# Reading an Antibody Interface on a STAS Domain Protein

The target is a STAS domain protein from Methanoregulaceae, and the binder is an antibody Fv with a heavy and a light chain. The structures and binding effects described here are all computed predictions; none was measured in a laboratory. Residues are numbered sequentially along each chain shown.

Target sequence: MELQCENRGEIRVVRVSGRIDSSNADEFSRDIRRVITGGSRQLLLDFAGVPYINSAGLRAVLVAAKSLKMPGDRCVICGLSPEVKEIFELAGFMNILRTYPSVDDAITHW

Starting antibody: VH: QVQLVQSGAEVRKPGASTKVSCKASGYTFTGYTMHWVRQAPGQGLEWMGIIFPLIGIATYAQKLQGRVTMTRDTSTSTVYMELSSLRSEDTAVYYCARNLGKNEFGGLILAYWGQGTLVTVSS VL: QSVLTQPSSVSGTPGQRVTISCSGSSSNIGRDAVNWYQQLPGTAPKLLIYGNNNRPSGVPDRFSGSKSGTSASLAISGLQSEDEADYYCAASDNSGFSGVFGGGTKLTVL

## Heavy loops H2 and H3

The first design combined two heavy-chain substitutions, Ile50 to Trp in loop H2 and Glu104 to Trp in loop H3. Ile50 had made only slight contact with target Ile96, and Glu104 had no steady contact with the target. The pair was predicted to impair binding severely, so the starting antibody remained the current lead. The model did not settle on a placement for the altered complex, which leaves no new contacts to read. Tryptophan is much larger than either original residue, so crowding is a plausible cause, but the two effects cannot be separated.

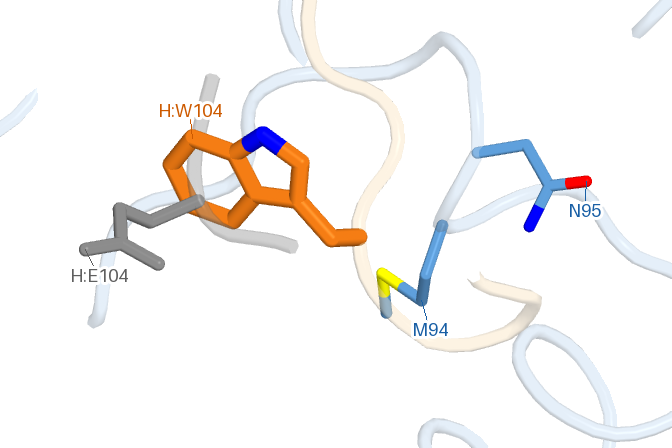
Heavy Glu104 to Trp near target Met94 and Asn95, with the old side chain in gray, the new one in orange and the target's residues in blue. Here and below, any dashes link polar atoms that lie close in one sampled model; a bond that most other predictions lack is treated as absent in the text.

## Light Ser95 and its heavy-chain companions

The next design changed heavy Leu54 to Ile in H2 and light Ser95 to Tyr in loop L3. Leu54 had packed against target Ala91, while Ser95 had only grazed target Ala65, Leu68, Asp73, Arg74 and Cys75. The design was inferior by the computed score, and the lead was unchanged. Ile54 still packed against Ala91, and Tyr95 gained packing against Arg74. These contacts do not explain the loss.

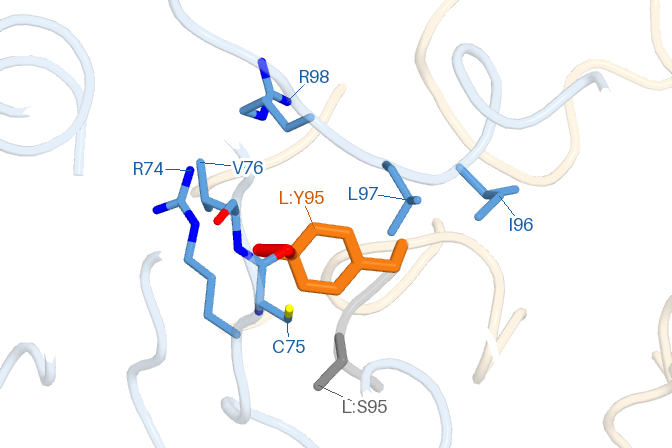
Light Ser95 to Tyr near target Arg74, Cys75, Val76, Ile96, Leu97 and Arg98.

Light Ser95 was then changed to Asn, together with heavy Gly107 to Ile in H3. In the lead, Ser95 made the same light contacts as before, and Gly107 just reached target Asn95 and Ile96. This design was predicted to bind better than the starting antibody and became the current lead, carrying both substitutions forward. Light Asn95 packed against target Arg74 and Cys75, and its side chain hydrogen-bonded to the backbone of Cys75. Ile107 touched the target no more than glycine had. Elsewhere, heavy Thr33 gained packing on target Gly92 and heavy Leu54 on target Leu90, while heavy Asn99 lost its packing on target Asn95. The polar asparagine side chain may have helped through its new hydrogen bond, though a contribution from Ile107 cannot be excluded.

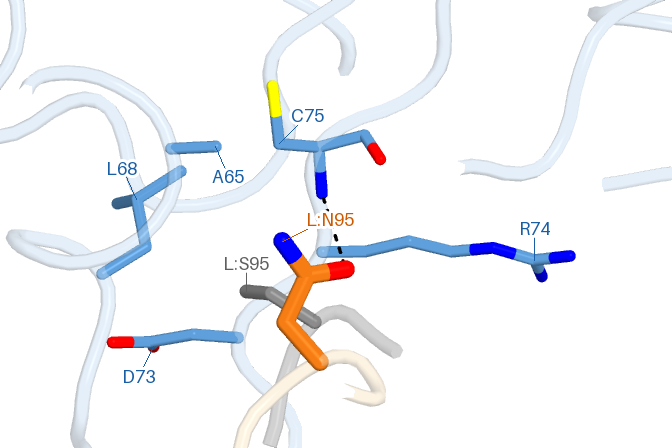
Light Ser95 to Asn beside target Ala65, Leu68, Asp73, Arg74 and Cys75.

## Heavy Phe105 and the light-chain loops

Heavy Phe105 to Glu in H3 was paired with light Ser27 to Ile in loop L1. Phe105 had packed against target Ile96, Leu97 and Arg98; Ser27 had packed against target Pro71. Predicted affinity fell, and the lead stayed in place. Glu105 formed a salt bridge with target Arg98 but no longer packed on Ile96 or Leu97. Ile27 kept Pro71 and added target Gly72, and heavy Asn99 again packed on target Asn95. One reading is that the new charge pair did not repay the lost hydrophobic packing.

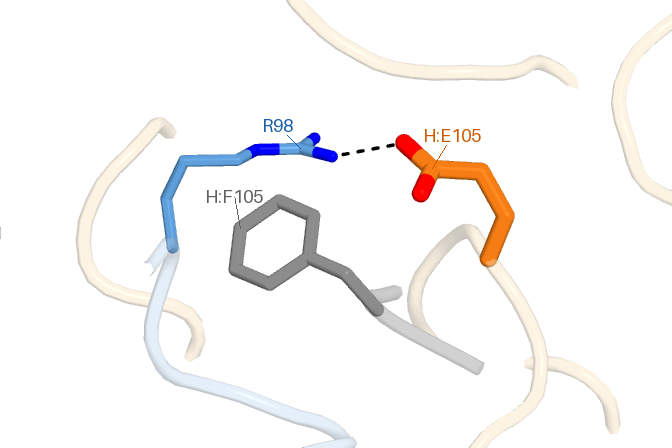
Heavy Phe105 to Glu facing target Arg98.

Two light-chain substitutions followed: Arg31 to Asn in L1 and Phe97 to Asp in L3. Arg31 had sat close to target Arg74, which carries the same charge. Phe97 had packed against target Leu62, Ala65, Lys66, Ile96 and Leu97. The design was predicted to bind far worse, so neither substitution was kept. No dependable arrangement of the complex emerged, and hence no new contacts. A charged aspartate is poorly suited to the largely hydrophobic patch that Phe97 had covered, which may account for much of the loss, although Asn31 changed at the same time.

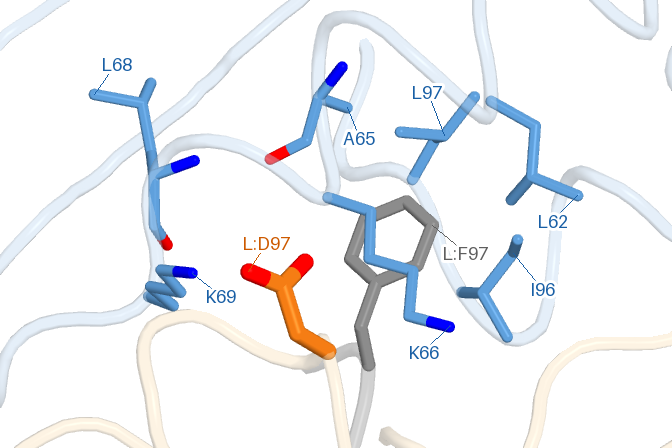
Light Phe97 to Asp among target Leu62, Ala65, Lys66, Leu68, Lys69, Ile96 and Leu97.

## Heavy Phe52 and Leu54 in H2, with partners in H3

The next design replaced heavy Phe52 with Tyr in H2 and heavy Gly101 with Tyr in H3. Phe52 had packed on target Gly92, Phe93 and Ile96, and the backbone of Gly101 had hydrogen-bonded to target Asn95. By the score, the design was greatly inferior to the current lead, which stood. The complex could not be placed reliably, so its contacts are unknown. The bulk of a tyrosine where glycine had been is a possible cause, but the added hydroxyl at position 52 could also matter.

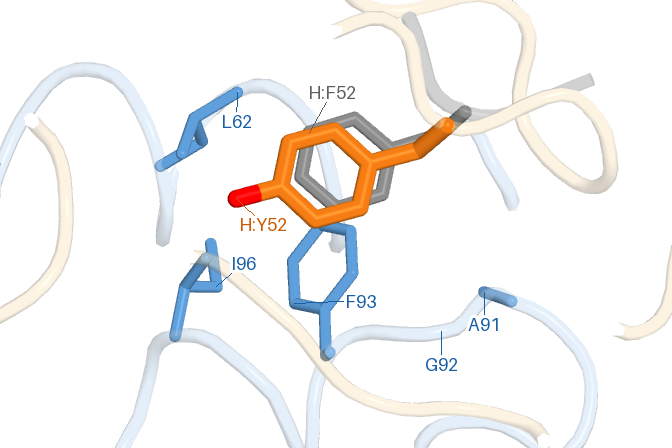
Heavy Phe52 to Tyr near target Leu62, Ala91, Gly92, Phe93 and Ile96.

Heavy Leu54 to Trp was then combined with heavy Phe105 to Leu. Leu54 had packed on target Leu90 and Ala91, and Phe105 on target Ile96, Leu97 and Arg98. Predicted affinity fell sharply, and the lead was retained. Again the model offered no trustworthy placement. Tryptophan may have been too large for the space beside Leu90 and Ala91, but the loss of the aromatic ring at position 105 is an equally open explanation.

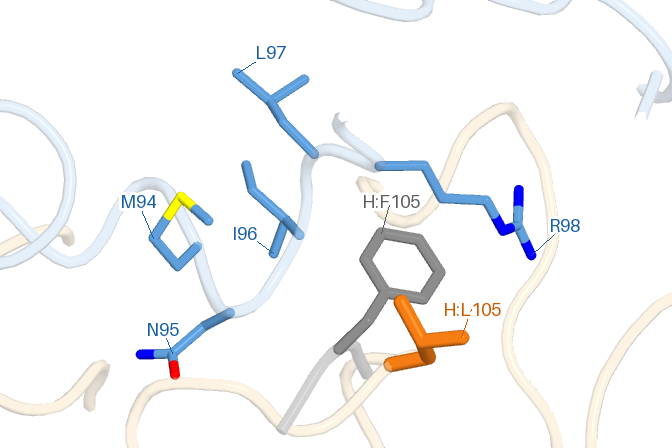
Heavy Phe105 to Leu near target Met94, Asn95, Ile96, Leu97 and Arg98.

## Charged and polar positions: heavy 102 and 99, light 32

One design changed heavy Lys102 to His in H3 and light Asp32 to Tyr in L1. The backbone of Lys102 had hydrogen-bonded to target Asn95, and Asp32 had formed a salt bridge with target Arg98. The pair was predicted to impair binding by a wide margin and was not carried forward. His102 packed on target Glu89, while Tyr32 only skimmed Arg98. Light Asn95 gained packing on target Leu68 and a side-chain hydrogen bond to its backbone. Against that, heavy Ile55 lost packing on target Leu58, heavy Phe105 lost packing on target Ile96, and the backbone of heavy Glu104 lost its hydrogen bond to target Asn95. Tyrosine lacks the negative charge that had paired with Arg98, a likely part of the cost.

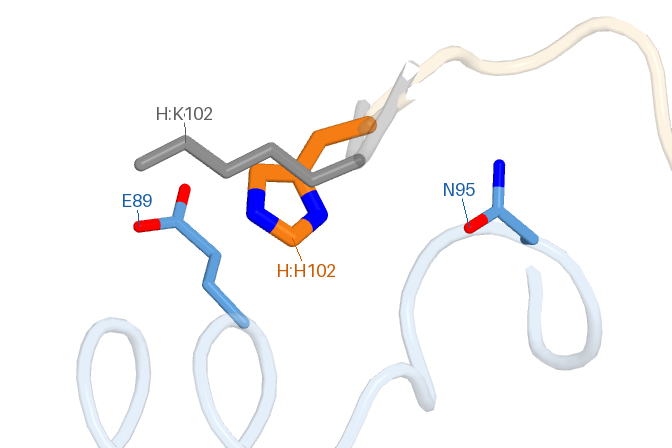
Heavy Lys102 to His near target Glu89 and Asn95.

Position 102 changed again, this time from Lys to Arg, alongside heavy Asn99 to Gln. In the lead, Asn99 hydrogen-bonded with target Asn95, and the backbone of Lys102 bonded to that same target residue. The new design was superior by the score and became the current lead with both substitutions. Gln99 packed on target Asn95, and Arg102 packed on target Glu89; light Asn94 lost its packing on target Lys69. A positive arginine suits a negative glutamate, but lysine has the same charge, so charge alone does not explain the gain.

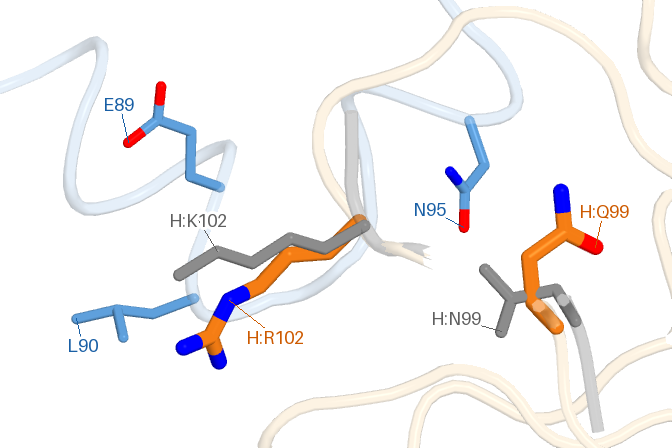
Heavy Lys102 to Arg and Asn99 to Gln near target Glu89, Leu90 and Asn95.

## Light Phe97, and heavy Gly31, Thr33 and Gly106

Light Phe97 to Asp was tried once more, now with heavy Gly31 to Met in loop H1. Gly31 had made slight contact with target Leu90, and Phe97 still packed on target Leu62, Ala65, Lys66, Ile96 and Leu97. The design was predicted to bind far worse than the lead, which did not change. Met31 packed on Leu90, but Asp97 retained only faint contact with Ala65 and Lys66. Heavy Gln99 gained a hydrogen bond with target Asn95 and heavy Phe105 packed on it, whereas heavy Thr33 lost its hydrogen bond to Asn95 and heavy Asn103 its packing on target Glu89. The lost hydrophobic cover at light position 97 is the most evident likely cause.

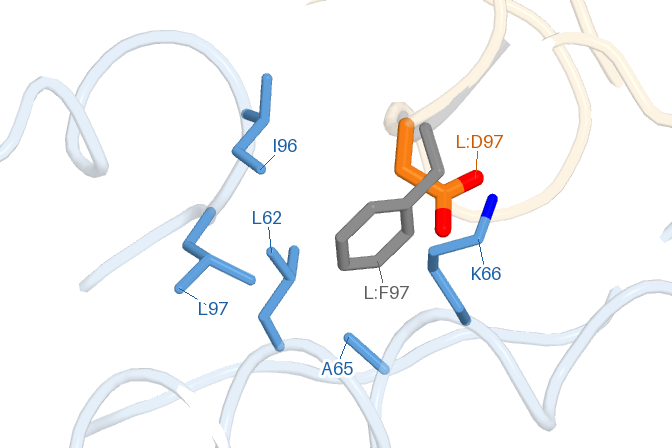
Light Phe97 to Asp near target Leu62, Ala65, Lys66, Ile96 and Leu97.

Heavy Thr33 to Pro in H1 was joined with heavy Gly106 to Phe in H3. Thr33 had packed on target Gly92 and hydrogen-bonded with target Asn95; Gly106 had shared a backbone-to-backbone hydrogen bond with Asn95. Predicted affinity dropped steeply, and the lead was kept. No stable placement was found. Proline's side chain cannot form a hydrogen bond as threonine's can, which may have contributed, as may the bulk of Phe106.

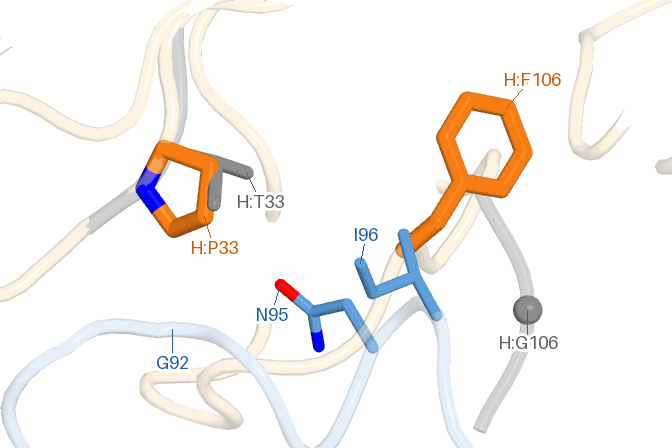
Heavy Thr33 to Pro and Gly106 to Phe near target Gly92, Asn95 and Ile96.

## Heavy H2 beside target Arg59 and Lys66

Two H2 substitutions came next, heavy Ile57 to Phe and heavy Thr59 to Ile. Ile57 had packed on target Arg59 and Leu62, and Thr59 on target Lys66. Together they were predicted to improve binding, and the design became the current lead. Phe57 kept both partners and also reached target Val63, while Ile59 still packed on Lys66. The larger phenylalanine probably covered more hydrophobic surface, though the share owed to Ile59 is unknown.

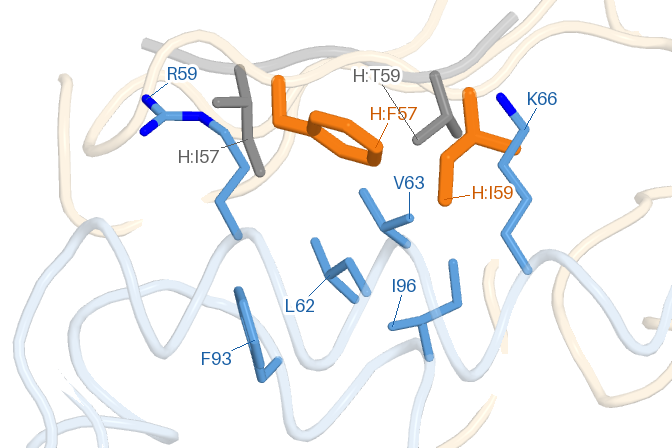
Heavy Ile57 to Phe and Thr59 to Ile near target Arg59, Leu62, Val63, Lys66, Phe93 and Ile96.

## Heavy H1, H2 and H3 around target Leu90 and Asn95

Heavy Gly31 to Ala was combined with heavy Ala58 to Asp. Gly31 had grazed target Glu89 and Leu90, and Ala58 had no steady contact with the target. The design was predicted to bind worse, leaving the lead as it was. Ala31 also grazed target Gly92, and Asp58 came lightly against target Lys66. The backbone of heavy Arg102 gained a hydrogen bond to target Asn95, but heavy Thr33 lost its own. That lost bond may have mattered; the contacts give no clearer reason.

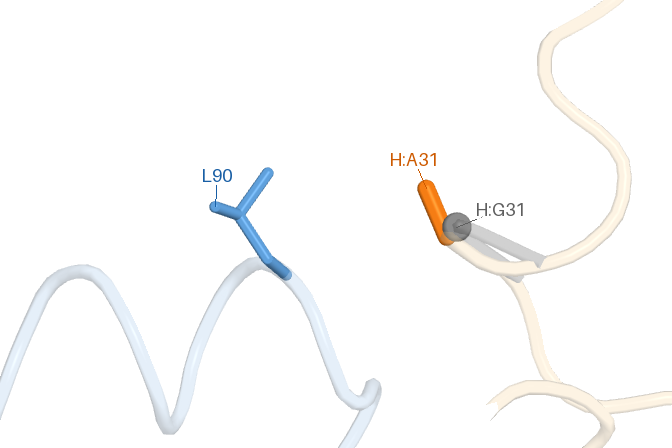
Heavy Gly31 to Ala beside target Leu90.

The next design carried heavy Gln99 to His and heavy Phe105 to Ser. Gln99 had packed on target Asn95, and Phe105 on target Ile96, Leu97 and Arg98. Predicted affinity was essentially unchanged, so the lead was not replaced. His99 packed on Asn95 and hydrogen-bonded with it, including to its backbone; Ser105 only brushed target residues 94 to 98. Heavy Thr33 exchanged its packing on target Gly92 for packing on Asn95 and Ile96 and a backbone hydrogen bond to Asn95, while Gly101 and Glu104 lost theirs. Gains around Asn95 may have offset the smaller side chain at 105.

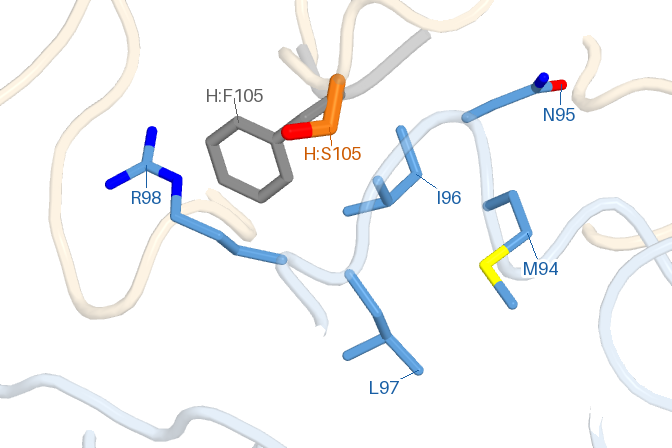
Heavy Phe105 to Ser near target Met94, Asn95, Ile96, Leu97 and Arg98.

Gln99 to His returned with heavy Leu54 to Val. Gln99 had packed on target Asn95 and Leu54 on target Ala91. The score showed practically no difference, and the lead stood. Val54 kept its packing on Ala91, and His99 both packed on and hydrogen-bonded with Asn95. Valine is smaller than leucine but still hydrophobic, which may be why it was tolerated.

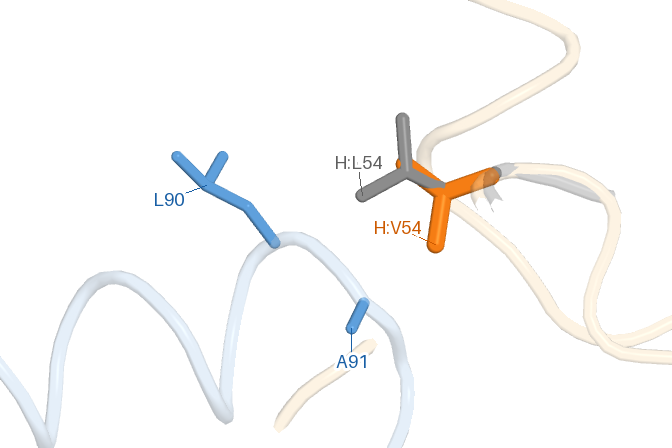
Heavy Leu54 to Val near target Leu90 and Ala91.

Heavy Gly31 to Ile was paired with heavy Gly106 to Asp. Gly31 had grazed target Glu89 and Leu90, and the backbone of Gly106 had hydrogen-bonded with that of target Asn95. The design was predicted to bind about as well as the lead, which was retained. Ile31 packed on Leu90, as did heavy Leu54, and Asp106 preserved the backbone bond. That bond does not involve the side chain, which may explain why aspartate was accepted.

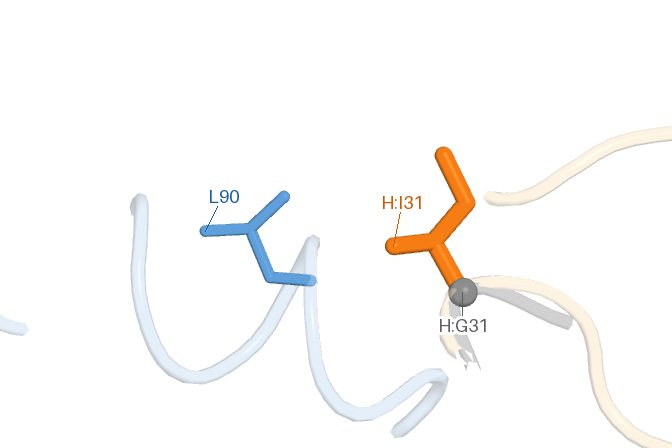
Heavy Gly31 to Ile beside target Leu90.

Heavy Phe105 to Tyr was combined with light Ser27 to Thr. Phe105 had packed on target Ile96, Leu97 and Arg98, and Ser27 had no steady contact in the lead. Predicted binding was level with the lead, so neither substitution was adopted. Tyr105 packed on the same three residues, Thr27 packed on target Pro71 and Gly72, and the side chain of light Asn95 hydrogen-bonded to the backbone of target Ala65. Tyrosine keeps the aromatic ring, a likely reason for the even result.

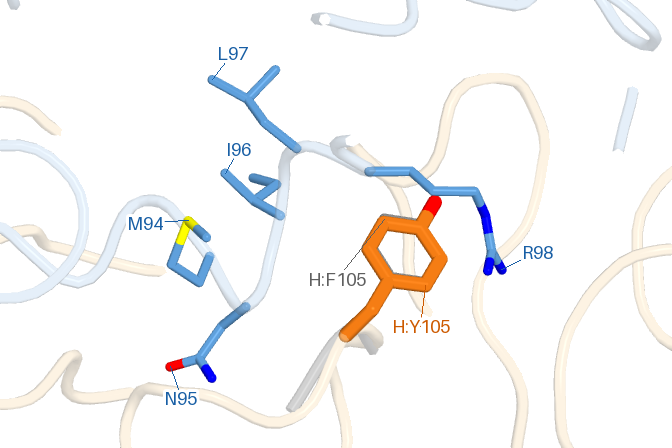
Heavy Phe105 to Tyr near target Met94, Asn95, Ile96, Leu97 and Arg98.

The best design overall was therefore the one that introduced heavy Phe57 and Ile59. It also carried heavy Gln99, Arg102 and Ile107 and light Asn95, and was predicted to bind far better than the starting antibody.

Final antibody: VH: QVQLVQSGAEVRKPGASTKVSCKASGYTFTGYTMHWVRQAPGQGLEWMGIIFPLIGFAIYAQKLQGRVTMTRDTSTSTVYMELSSLRSEDTAVYYCARQLGRNEFGILILAYWGQGTLVTVSS VL: QSVLTQPSSVSGTPGQRVTISCSGSSSNIGRDAVNWYQQLPGTAPKLLIYGNNNRPSGVPDRFSGSKSGTSASLAISGLQSEDEADYYCAASDNNGFSGVFGGGTKLTVL

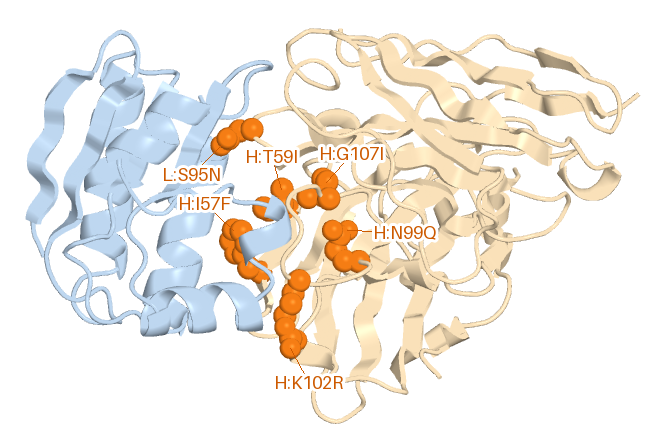
The whole final complex, with the target in pale blue, the binder in pale orange and the side chains that differ from the start as orange spheres.

## What this target wants from a binder

The predictions favor hydrophobic side chains over the target's helical surface. Light Phe97 has the strongest support: aspartate there accompanied a large predicted loss in two different pairings. In heavy H2, Phe57 and Ile59 were favored as a pair, and Phe52 is best kept, though its tyrosine variant was tested only beside another change. Position 54 appears to suit a modest hydrophobic residue. Valine was neutral in its pairing, while tryptophan appeared in a much weaker design.

Heavy position 105 accepts phenylalanine or tyrosine. Glutamate and leucine fared worse in their pairings, yet serine broke even alongside His99, so an aromatic ring looks useful rather than essential.

Target Asn95 calls for polar contact, supplied by heavy Thr33, position 99 and the H3 backbone. Glutamine and histidine both served at 99. At 106, aspartate was tolerated, whereas phenylalanine came with a severe loss shared with Pro33.

Charge should match its surroundings. The predictions favor keeping light Asp32 opposite target Arg98 and arginine at heavy 102 near target Glu89. At light 95, asparagine is preferred to tyrosine, with the caution that each was tested with a partner. What to avoid, on this evidence, is acidic groups in hydrophobic patches and very large side chains at tight or glycine positions.